Biochemist: The target is NAD kinase (nadK) from Syntrophomonas wolfei subsp. wolfei: MKIILVNNRFKENTEKKAQEIAGQLSALNVEVIIDNGLDEPYAGTVDFIMVLGGDGTMLRAARRYGQRAIPVLGVNMGTVGFLSNIEINELAEYLPLILREEYSLEARMMLEVAVFQQQSLLTRVFCLNELLLRSNSPRMLSFALEISGQKLEPYRGDGLIVSTTTGSTAYSLSAGGPIADPQLDAFIVTPVASHIINKRPLVVSPEREISLHLLEEREAIIGIDGQIKMDFGAENRVLIKRAPHPLLMVNLKAKPFFTSIDRSLQRQ

The starting antibody Fv, with heavy (HC) and light (LC) chains each numbered sequentially, is: VH: QVQLVQSGAEVKKPGASVKVSCKGSGYTFTGYYMYWVRQAPGQGLEWIGVINPDSGGTTYNQKFKDRATMTVDKSISTAYMELSRLRSDDTAVYYCARGHEYETYLDYFDLWGQGTLVTVSS VL: DIVMTQSPDSLAVSLGERATINCKSSQSVLYDYDNKNYLTWYQQKPGQPPKLLIYWASYRESGVPDRFSGSGSGTDFTLTISSLQAEDVAVYHCQQYYSTPRTFGQGTKLEIK

The two are predicted to dock like this:
């Protein structure tokens, strides 16, 4: 059995714990690849991904490995979030179940985000929570939103968020978007400080394509999962689709979404 | 093992063009953004632009957009930067540099080529 | 364009002493969405390309000695060498990658006194 162990190299306790867990797994004849963010993602075949840390570490793991249809387990190391399933002090208890593959999987929709300069692809990124388009100056943006070729009336304001249902509890929520059941597949389109009357959040079929571009010269930024930042200008366009594969999240311990919403948001 | 190797020094006359090559080895060439930076003698560093080696997509510093052309040949893991209509103030060492993180559009660089001196004189 | 201004232009420091180099940007390079400063420090020795020291203003690159540290936020940044070694003689550059075009400070030449 081969496992990728994802951690955050900037947290010293996390790095030491990752080495400790890797040693324990090796003693059980499990081959362990540590991904601390320094190197290229491991390209070989693996059976399981274990993420040591909070939601931020899970978001990076999803970007690197989420399209490979590999089970991903979130292991909380102190900061409670929405994406961990078990606590680090419970790992020894659940490890036999992991090794026997005695767990369920929950599929979480991902976004495929493609950014173009005119007609040339600059980047393609898969993400779990959201794309944020935002002004990078005191001035408002004027931008066009198209949904499957349908041009909506122009937006004017600070920006726009396109999120998954998983991302509904992240920046989309702060901008006034709804909390969505993460078992649903949908885009949630949430305006940021819109100056146009009746621009409300939209819930959109995951089969749609969403396109954004600026209608005038302004300094803007695209943010992806709060971790990637890109300049965005009048010569750029972004296309957003449902990613080909969902993130396959491991369920070892029941975490009822609706009964835990208030506690999870307070602990963030 | 992981390295960027650039073409040799060039001497050009004003009005000519120069094409500098940069061969990447020891890593997945198409998985990291490639950047071009120059340094005039006794001067600071100046960013020219970035190319996605997988798609060929580019972004240029506006100062160079009319004269610089960045390309790649994926089959030989080589990036190129061509600068046309050379002037004497284009005399500089030209560097290629690789982005720090795999498949991430970030403009700081953990791997640099050795530099190519381009001298423009009449 | 974001203008990056380093100070001093040159600096002479005795071996084992602290060296401090400042970098100021004409605009904030702090992105409030991720709460990171998009600022990098490079070391450049004569005849060599730049070498990455610090990114995100304060994150030390792998293999860089502990005596190098970065600090600051927004528009004001500092590179500190806590105990100068002979091999630290170089030109040091700051760079912002907050917006296009990416821009560098003019460089600070560090010498042994």
């Amino acid at each position: 059995m081969k496992i990728i162990l994802v951690n955050n190299r900037f947290k010293e306790n996390t790095e030491k714990k990752a080495q400790e867990i890797a040693g324990q797994l090796s003693a059980l004849n499990v081959e362990v690849i540590i991904d601390n963010g320094l190197d290229e993602p491991y390209a070989g075949t693996v059976d399981f991904i274990m993420v040591l840390g909070g939601d931020g570490t899970m978001l990076r793991a999803a970007r690197r490995y989420g399209q490979r249809a590999i089970p991903v387990l979130g292991v909380n190391m102190g900061t409670v979030g929405f994406l961990s399933n078990i606590e680090i002090n419970e790992l020894a208890e659940y490890l036999p179940l992991i090794l026997r593959e005695e767990y369920s999987l929950e599929a979480r929709m991902m976004l495929e985000v493609a950014v173009f300069q005119q007609q040339s692809l600059l980047t393609r990124v898969f993400c779990l929570n959201e794309l944020l388009l935002r002004s990078n100056s005191p001035r408002m943006l004027s931008f066009a939103l198209e949904i499957s070729g349908q041009k909506l009336e122009p937006y004017r304001g600070d920006g726009l968020i396109v999120s998954t249902t998983t991302g509904s509890t992240a920046y989309s929520l702060s901008a006034g978007g709804p909390i969505a059941d993460p078992q649903l597949d949908a885009f949630i389109v949430t305006p940021v400080a819109s100056h146009i009357i009746n621009k409300r959040p939209l819930v959109v079929s995951p089969e749609r394509e969403i396109s954004l571009h600026l209608l005038e010269e302004r300094e803007a930024i695209i943010g992806i999962d709060g971790q990637i930042k890109m300049d965005f200008g009048a010569e750029n366009r972004v296309l957003i689709k449902r990613a080909p594969h969902p993130l396959l999240m491991v369920n070892l311990k029941a975490k009822p979404f609706f009964t835990s919403i208030d506690r999870s948001l307070q602990r963030q | 093992q992981v390295q960027l190797v650039q073409s040799g020094a060039e001497v050009k006359k004003p009005g000519a063009s120069v094409k500098v090559s940069c061969k990447g080895s020891g890593y997945t060439f198409t998985g990291y953004y490639m950047y071009w930076v120059r340094q005039a003698p006794g001067q600071g560093l100046e960013w020219i632009g970035v190319i996605n080696p997988d798609s060929g997509g580019t972004t240029y510093n506006q100062k160079f957009k009319d004269r610089a052309t960045m390309t790649v040949d994926k089959s030989i893991s080589t990036a190129y930067m061509e600068l046309s209509r050379l002037r004497s103030d284009d005399t500089a060492v030209y560097y290629c540099a690789r982005g720090h993180e795999y498949e991430t559009y970030l403009d700081y660089f953990d791997l640099w080529g050795q530099g190519t001196l381009v001298t423009v004189s009449s | 364009d974001i203008v990056m201004t380093q100070s001093p232009d040159s600096l002479a420091v005795s071996l084992g002493e602290r060296a401090t180099i400042n970098c100021k940007s004409s605009q904030s390079v702090l992105y409030d969405y991720d709460n990171k400063n998009y600022l990098t420090w490079y070391q450049q020795k004569p005849g060599q390309p730049p070498k990455l020291l610090i990114y995100w203003a304060s994150y030390r690159e792998s293999g860089v000695p502990d005596r190098f540290s970065g600090s600051g936020s927004g528009t004001d940044f500092t590179l500190t060498i806590s105990s100068l070694q002979a091999e630290d003689v170089a030109v040091y550059h700051c760079q912002q990658y907050y917006s296009t075009p990416r821009t560098f400070g003019q460089g600070t030449k560090l010498e042994i006194k």

Structural biologist: Every structure and binding effect here is a computed prediction, plausible but unmeasured.

Biochemist: What happens with LC T100Y/R102L?

Structural biologist: Both original CDR-L3 residues hold target Asp231, LC Thr100 by backbone and side-chain hydrogen bonds and LC Arg102 by a salt bridge. The variant is predicted to bind far worse. It has no reliable docking arrangement, so new contacts cannot be read. Crowding by tyrosine or the loss of polar partners for Asp231 could be responsible.

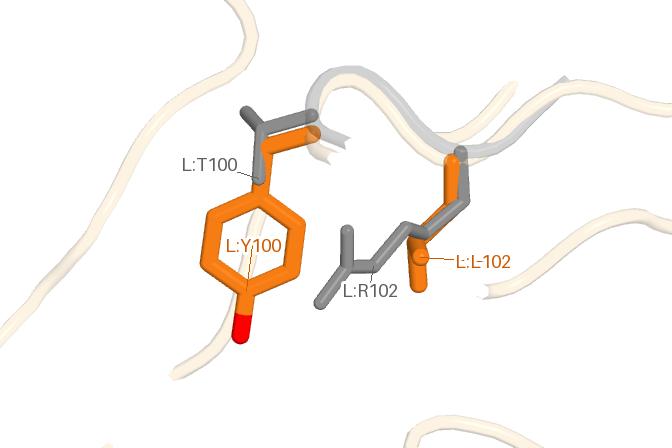
LC T100Y/R102L, with the old binder overlaid on the new pose, old side chains gray, new ones orange, and no target residue (otherwise blue) near enough to draw. Here and below, any dashes link polar atoms that lie close in one sampled model; the description keeps to bonds found in a majority of the models.

Biochemist: And LC R102L paired with HC H100P?

Structural biologist: HC His100, in CDR-H3, only grazes target Arg9, while LC Arg102 has its salt bridge. This comes out far behind the start in the prediction, again without a trustworthy placement. Proline might distort the loop, but this pair cannot separate the two effects.

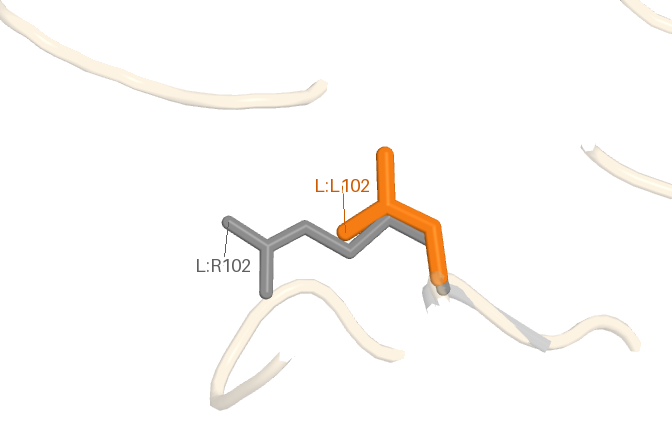
LC R102L, with the old binder overlaid on the new pose and no target residue within drawing range.

Biochemist: What about HC H100L with LC R102L, replacing those same residues?

Structural biologist: That is predicted to be strongly advantageous and becomes the working design. HC Leu100 just brushes target Leu38, and LC Leu102 has no stable partner. Elsewhere, HC Glu103 gains a salt bridge to target Arg63 and rests against Val125 and Ile228. HC Tyr102 leaves target Glu40, and LC Tyr33 leaves target Glu130 and Gly223. The benefit seems indirect, perhaps from CDR-H3 settling differently. Since LC R102L is present here too, the previous loss points to proline.

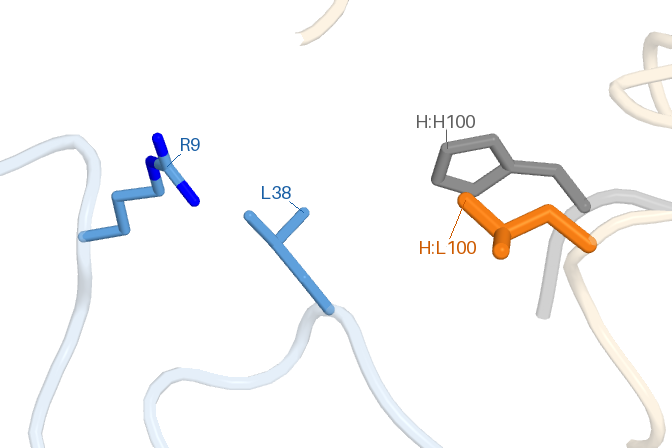
HC H100L beside target Arg9 and Leu38.

Biochemist: Does HC L100D matter, given that leucine's light touch on target Leu38?

Structural biologist: It is predicted to be tolerated, with no gain, so leucine stays. The aspartate makes no lasting target contact, which suggests that a hydrophobic side chain is unnecessary here.

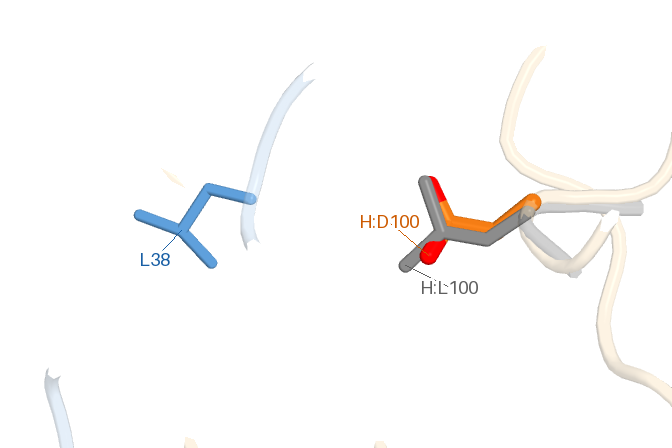
HC L100D near target Leu38.

Biochemist: How does HC G31R/L100H fare?

Structural biologist: HC Gly31, in CDR-H1, has no regular partner, and HC Leu100 skims target Leu38. The prediction is level with the working design, which stands. HC Arg31 lies against target Glu40 and Pro41 and forms a salt bridge with Glu40, while the restored histidine grazes Gly37 and Leu38. The new bridge may only repay the cost of taking its charges out of water.

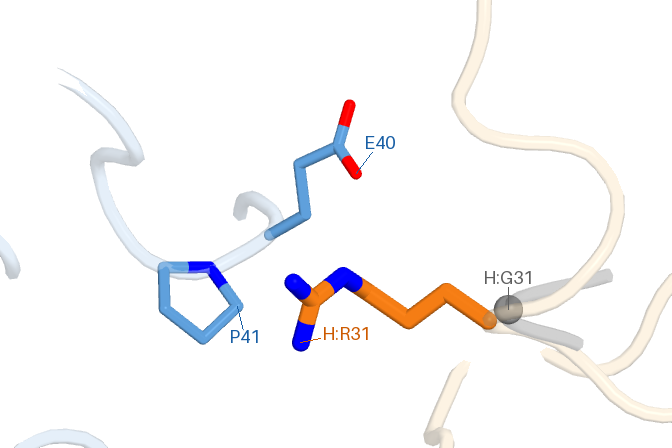
HC G31R with target Glu40 and Pro41.

Biochemist: And HC L100H/E101G?

Structural biologist: HC Leu100 and Glu101 only just reach target Leu38 and Ile228, respectively. Predicted binding is essentially unchanged, and neither substitution is kept. Histidine settles against Leu38, and glycine has no steady contact. HC Tyr102 regains target Glu40, while some packing on target Val125 and Asp231 disappears. Histidine has now returned twice without penalty, hinting that LC R102L drives the earlier gain, though it is not tested alone.

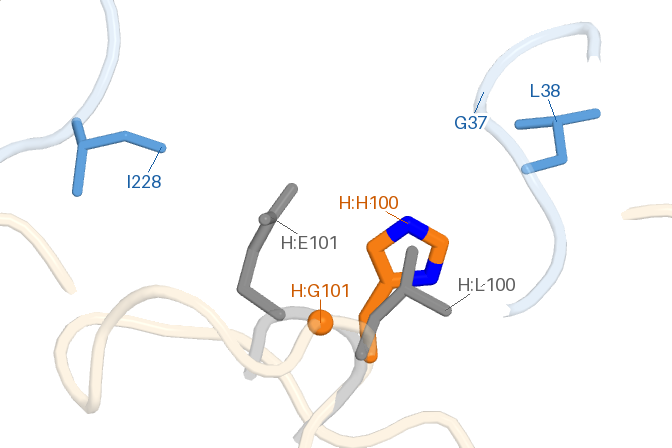
HC L100H/E101G with target Gly37, Leu38 and Ile228.

Biochemist: What comes of HC Y33W/T59K with LC D32E?

Structural biologist: HC Tyr33 hydrogen-bonds to target Thr123 and the Leu122 backbone. HC Thr59, in CDR-H2, grazes target Gln117 and Leu122, and LC Asp32, in CDR-L1, forms a salt bridge with target Arg134. This variant comes out ahead in the prediction, and all three substitutions enter the working design.

HC Trp33 covers Leu122 and Thr123, HC Lys59 hydrogen-bonds to Gln117 and leans on Leu122, and LC Glu32 preserves the bridge. HC Ser55 adds a hydrogen bond to the Leu122 backbone and HC Tyr108 to target Arg9, though HC Lys65 loses its bridge to target Glu235. Fuller burial of the hydrophobic Leu122 may explain the gain, but no single substitution can claim it.

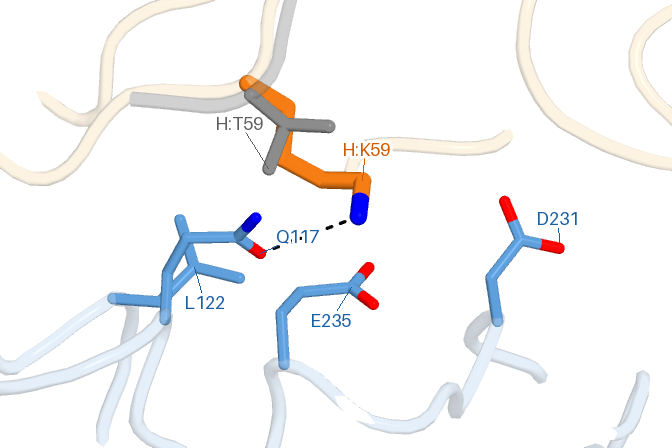
HC T59K among target Gln117, Leu122, Asp231 and Glu235.

Biochemist: What about HC E103D with LC Y59F/T100R?

Structural biologist: HC Glu103 pairs with target Arg63 and lies against Val125 and Ile228. LC Tyr59, in CDR-L2, rests on target Phe10, and LC Thr100 hydrogen-bonds to target Asp231. The combination is predicted to be severely damaging and is dropped. No dependable complex emerges. Aspartate may be too short to do the glutamate's job, or arginine too bulky for the threonine's place.

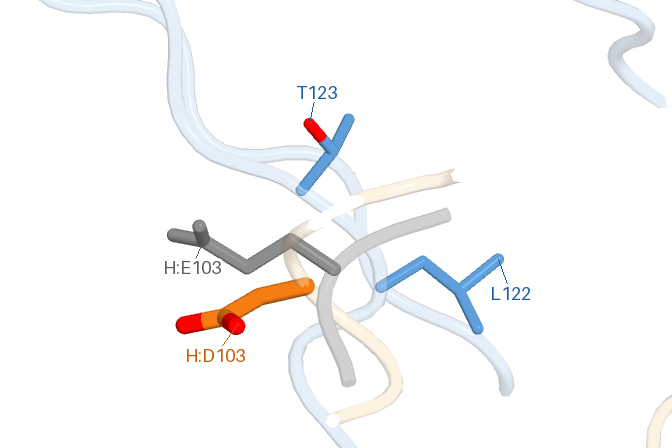
HC E103D, with the old binder overlaid on the new pose and target Leu122 and Thr123 drawn.

Biochemist: How does HC G31N/Y35H/Y102H compare?

Structural biologist: Of those residues, only HC Tyr102 consistently meets the target, at Pro41 and Arg64. The variant is predicted to bind about equally well and is not adopted. HC Asn31 hydrogen-bonds to target Glu40, while neither histidine finds a firm partner. LC Tyr98 gains a hydrogen bond to target Arg134, but some contacts with target Arg9, Phe10 and Arg63 go, so the changes may cancel.

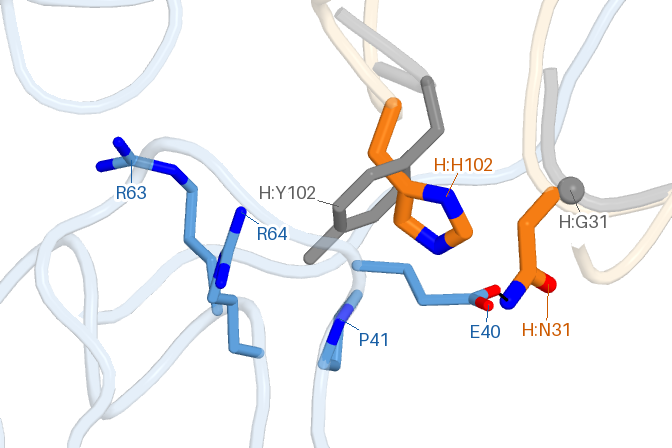
HC G31N/Y102H with target Glu40, Pro41, Arg63 and Arg64.

Biochemist: And HC L100R with LC Y59F?

Structural biologist: HC Leu100 now brushes target Arg9 and Leu38, and LC Tyr59 sits on target Phe10. The prediction is a tie, leaving the working design unchanged. Arginine scarcely reaches Leu38, and phenylalanine keeps the Phe10 contact, suggesting that the ring suffices without its hydroxyl.

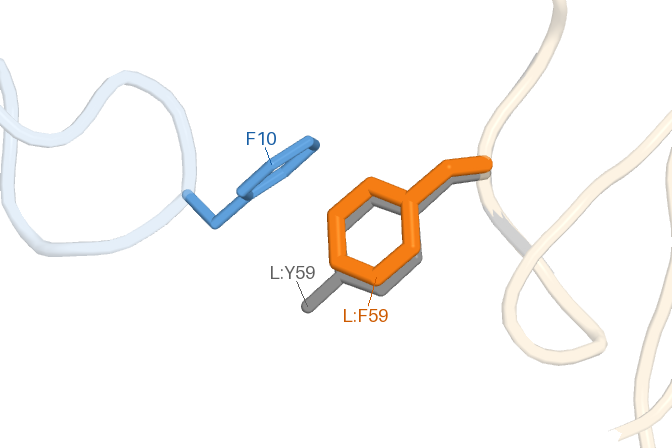
LC Y59F beside target Phe10.

Biochemist: What does HC L100R/Y102H do?

Structural biologist: It replaces that same leucine and the tyrosine lying on target Pro41 and Arg64. The pair is predicted to be neutral and is set aside. HC Arg100 packs against target Leu38, and HC His102 against target Glu40 and Pro41. Lost contacts with target Leu121 and Arg9 may offset these.

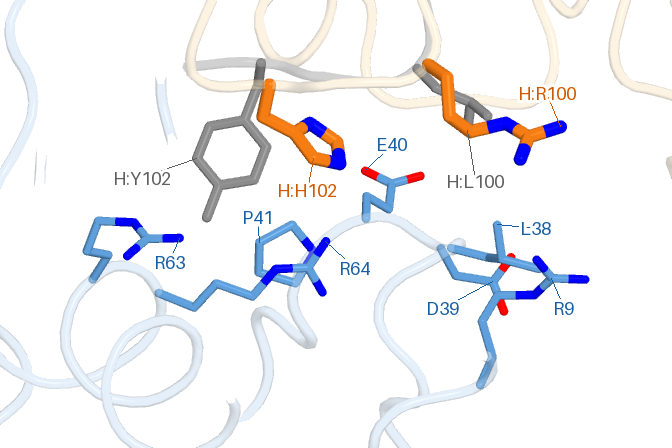
HC L100R/Y102H with target residues including Leu38, Glu40, Pro41 and Arg64.

Biochemist: And HC D54E/L100R?

Structural biologist: HC Asp54, in CDR-H2, has no persistent contact, and HC Leu100 has only its faint ones. Predicted binding hardly moves, so the working design stays. HC Glu54 is likewise unengaged, and the arginine grazes target Leu38. Both appear peripheral, although HC Leu106 picks up target Asp231 and HC Glu103 loses its packing on target Arg63.

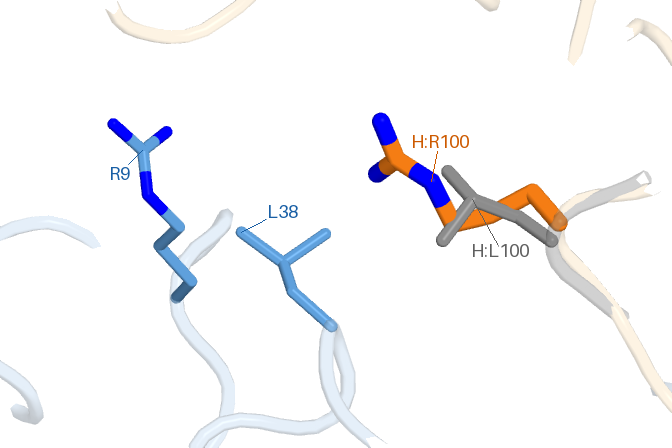
HC L100R near target Arg9 and Leu38.

Biochemist: What happens with HC G31N/D54E/L100R/Y102H?

Structural biologist: HC Gly31 and Asp54 lack steady partners, HC Leu100 skims target Arg9 and Leu38, and HC Tyr102 meets target Pro41 and Arg64. The variant is predicted to bind slightly better and becomes the working design. HC Asn31 hydrogen-bonds to target Glu40, HC Arg100 brushes Leu38, and HC Glu54 and His102 have no regular contact. HC Leu106 gains target Asp231, while HC Tyr108 loses Arg9. Each substitution also appears in a neutral variant, and the contacts do not explain this small gain.

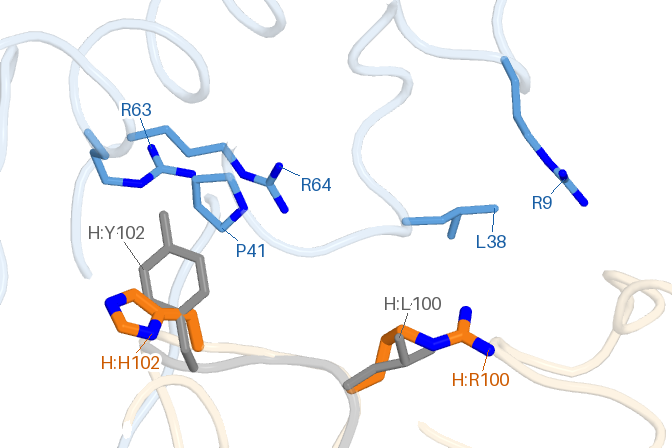
HC L100R/Y102H with target Arg9, Leu38, Pro41, Arg63 and Arg64.

Biochemist: How about HC D107G with LC Y59F?

Structural biologist: HC Asp107, in CDR-H3, has no stable target partner, and LC Tyr59 lies on target Phe10. The pair is predicted to be tolerated without benefit and is not kept. Glycine stays unengaged, and phenylalanine again holds Phe10. Salt bridges form from HC Lys59 to target Glu235 and from LC Glu32 to target Arg134, perhaps balanced by losses at target Glu40 and Val125.

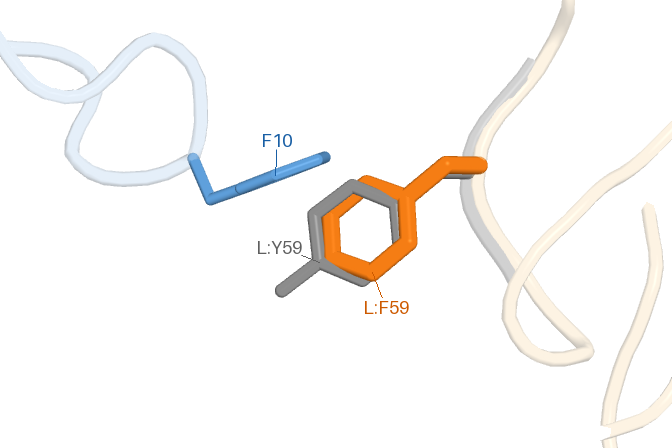
LC Y59F with target Phe10.

Biochemist: Which design is best overall?

Structural biologist: The one carrying HC G31N/Y33W/D54E/T59K/H100R/Y102H and LC D32E/R102L. Its interface is confidently modelled, and it is predicted to bind far better than the start: VH: QVQLVQSGAEVKKPGASVKVSCKGSGYTFTNYWMYWVRQAPGQGLEWIGVINPESGGTKYNQKFKDRATMTVDKSISTAYMELSRLRSDDTAVYYCARGREHETYLDYFDLWGQGTLVTVSS VL: DIVMTQSPDSLAVSLGERATINCKSSQSVLYEYDNKNYLTWYQQKPGQPPKLLIYWASYRESGVPDRFSGSGSGTDFTLTISSLQAEDVAVYHCQQYYSTPLTFGQGTKLEIK

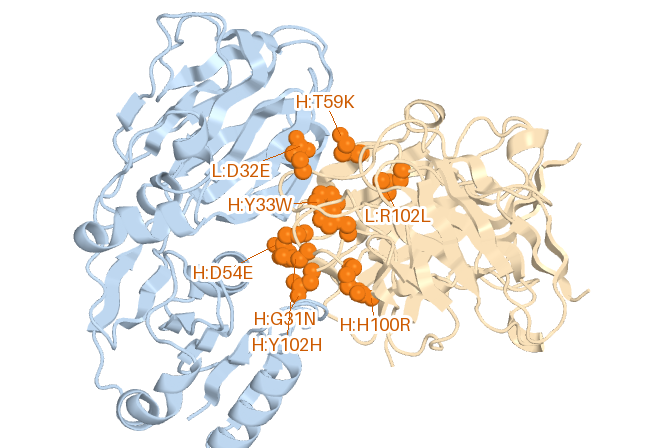
The whole final complex, with the target pale blue, the binder pale orange, and side chains that differ from the start as orange spheres.

Biochemist: So what does this target want from a binder?

Structural biologist: The predictions favor packing along its strands, edged with polar contacts. HC Trp33 and Lys59 cover target Leu122, and HC Glu103 reaches target Arg63 across Val125 and Ile228. HC Tyr105 and Leu106, with LC Tyr31, Tyr38 and Tyr98, surround target Lys229 and Met230, though no variant tests them. Beside these, the favored pairing is a small hydrogen-bonding LC Thr100 for target Asp231 and, by inference, leucine over arginine at LC 102. Target Phe10 accepts either tyrosine or phenylalanine at LC 59, while extra contacts to target Glu40 bring little predicted benefit.

HC 100 accepts varied side chains, but the predictions argue against proline. They also suggest avoiding bulky residues at LC 100 and a shorter acid at HC 103, although those warnings come only from combined substitutions.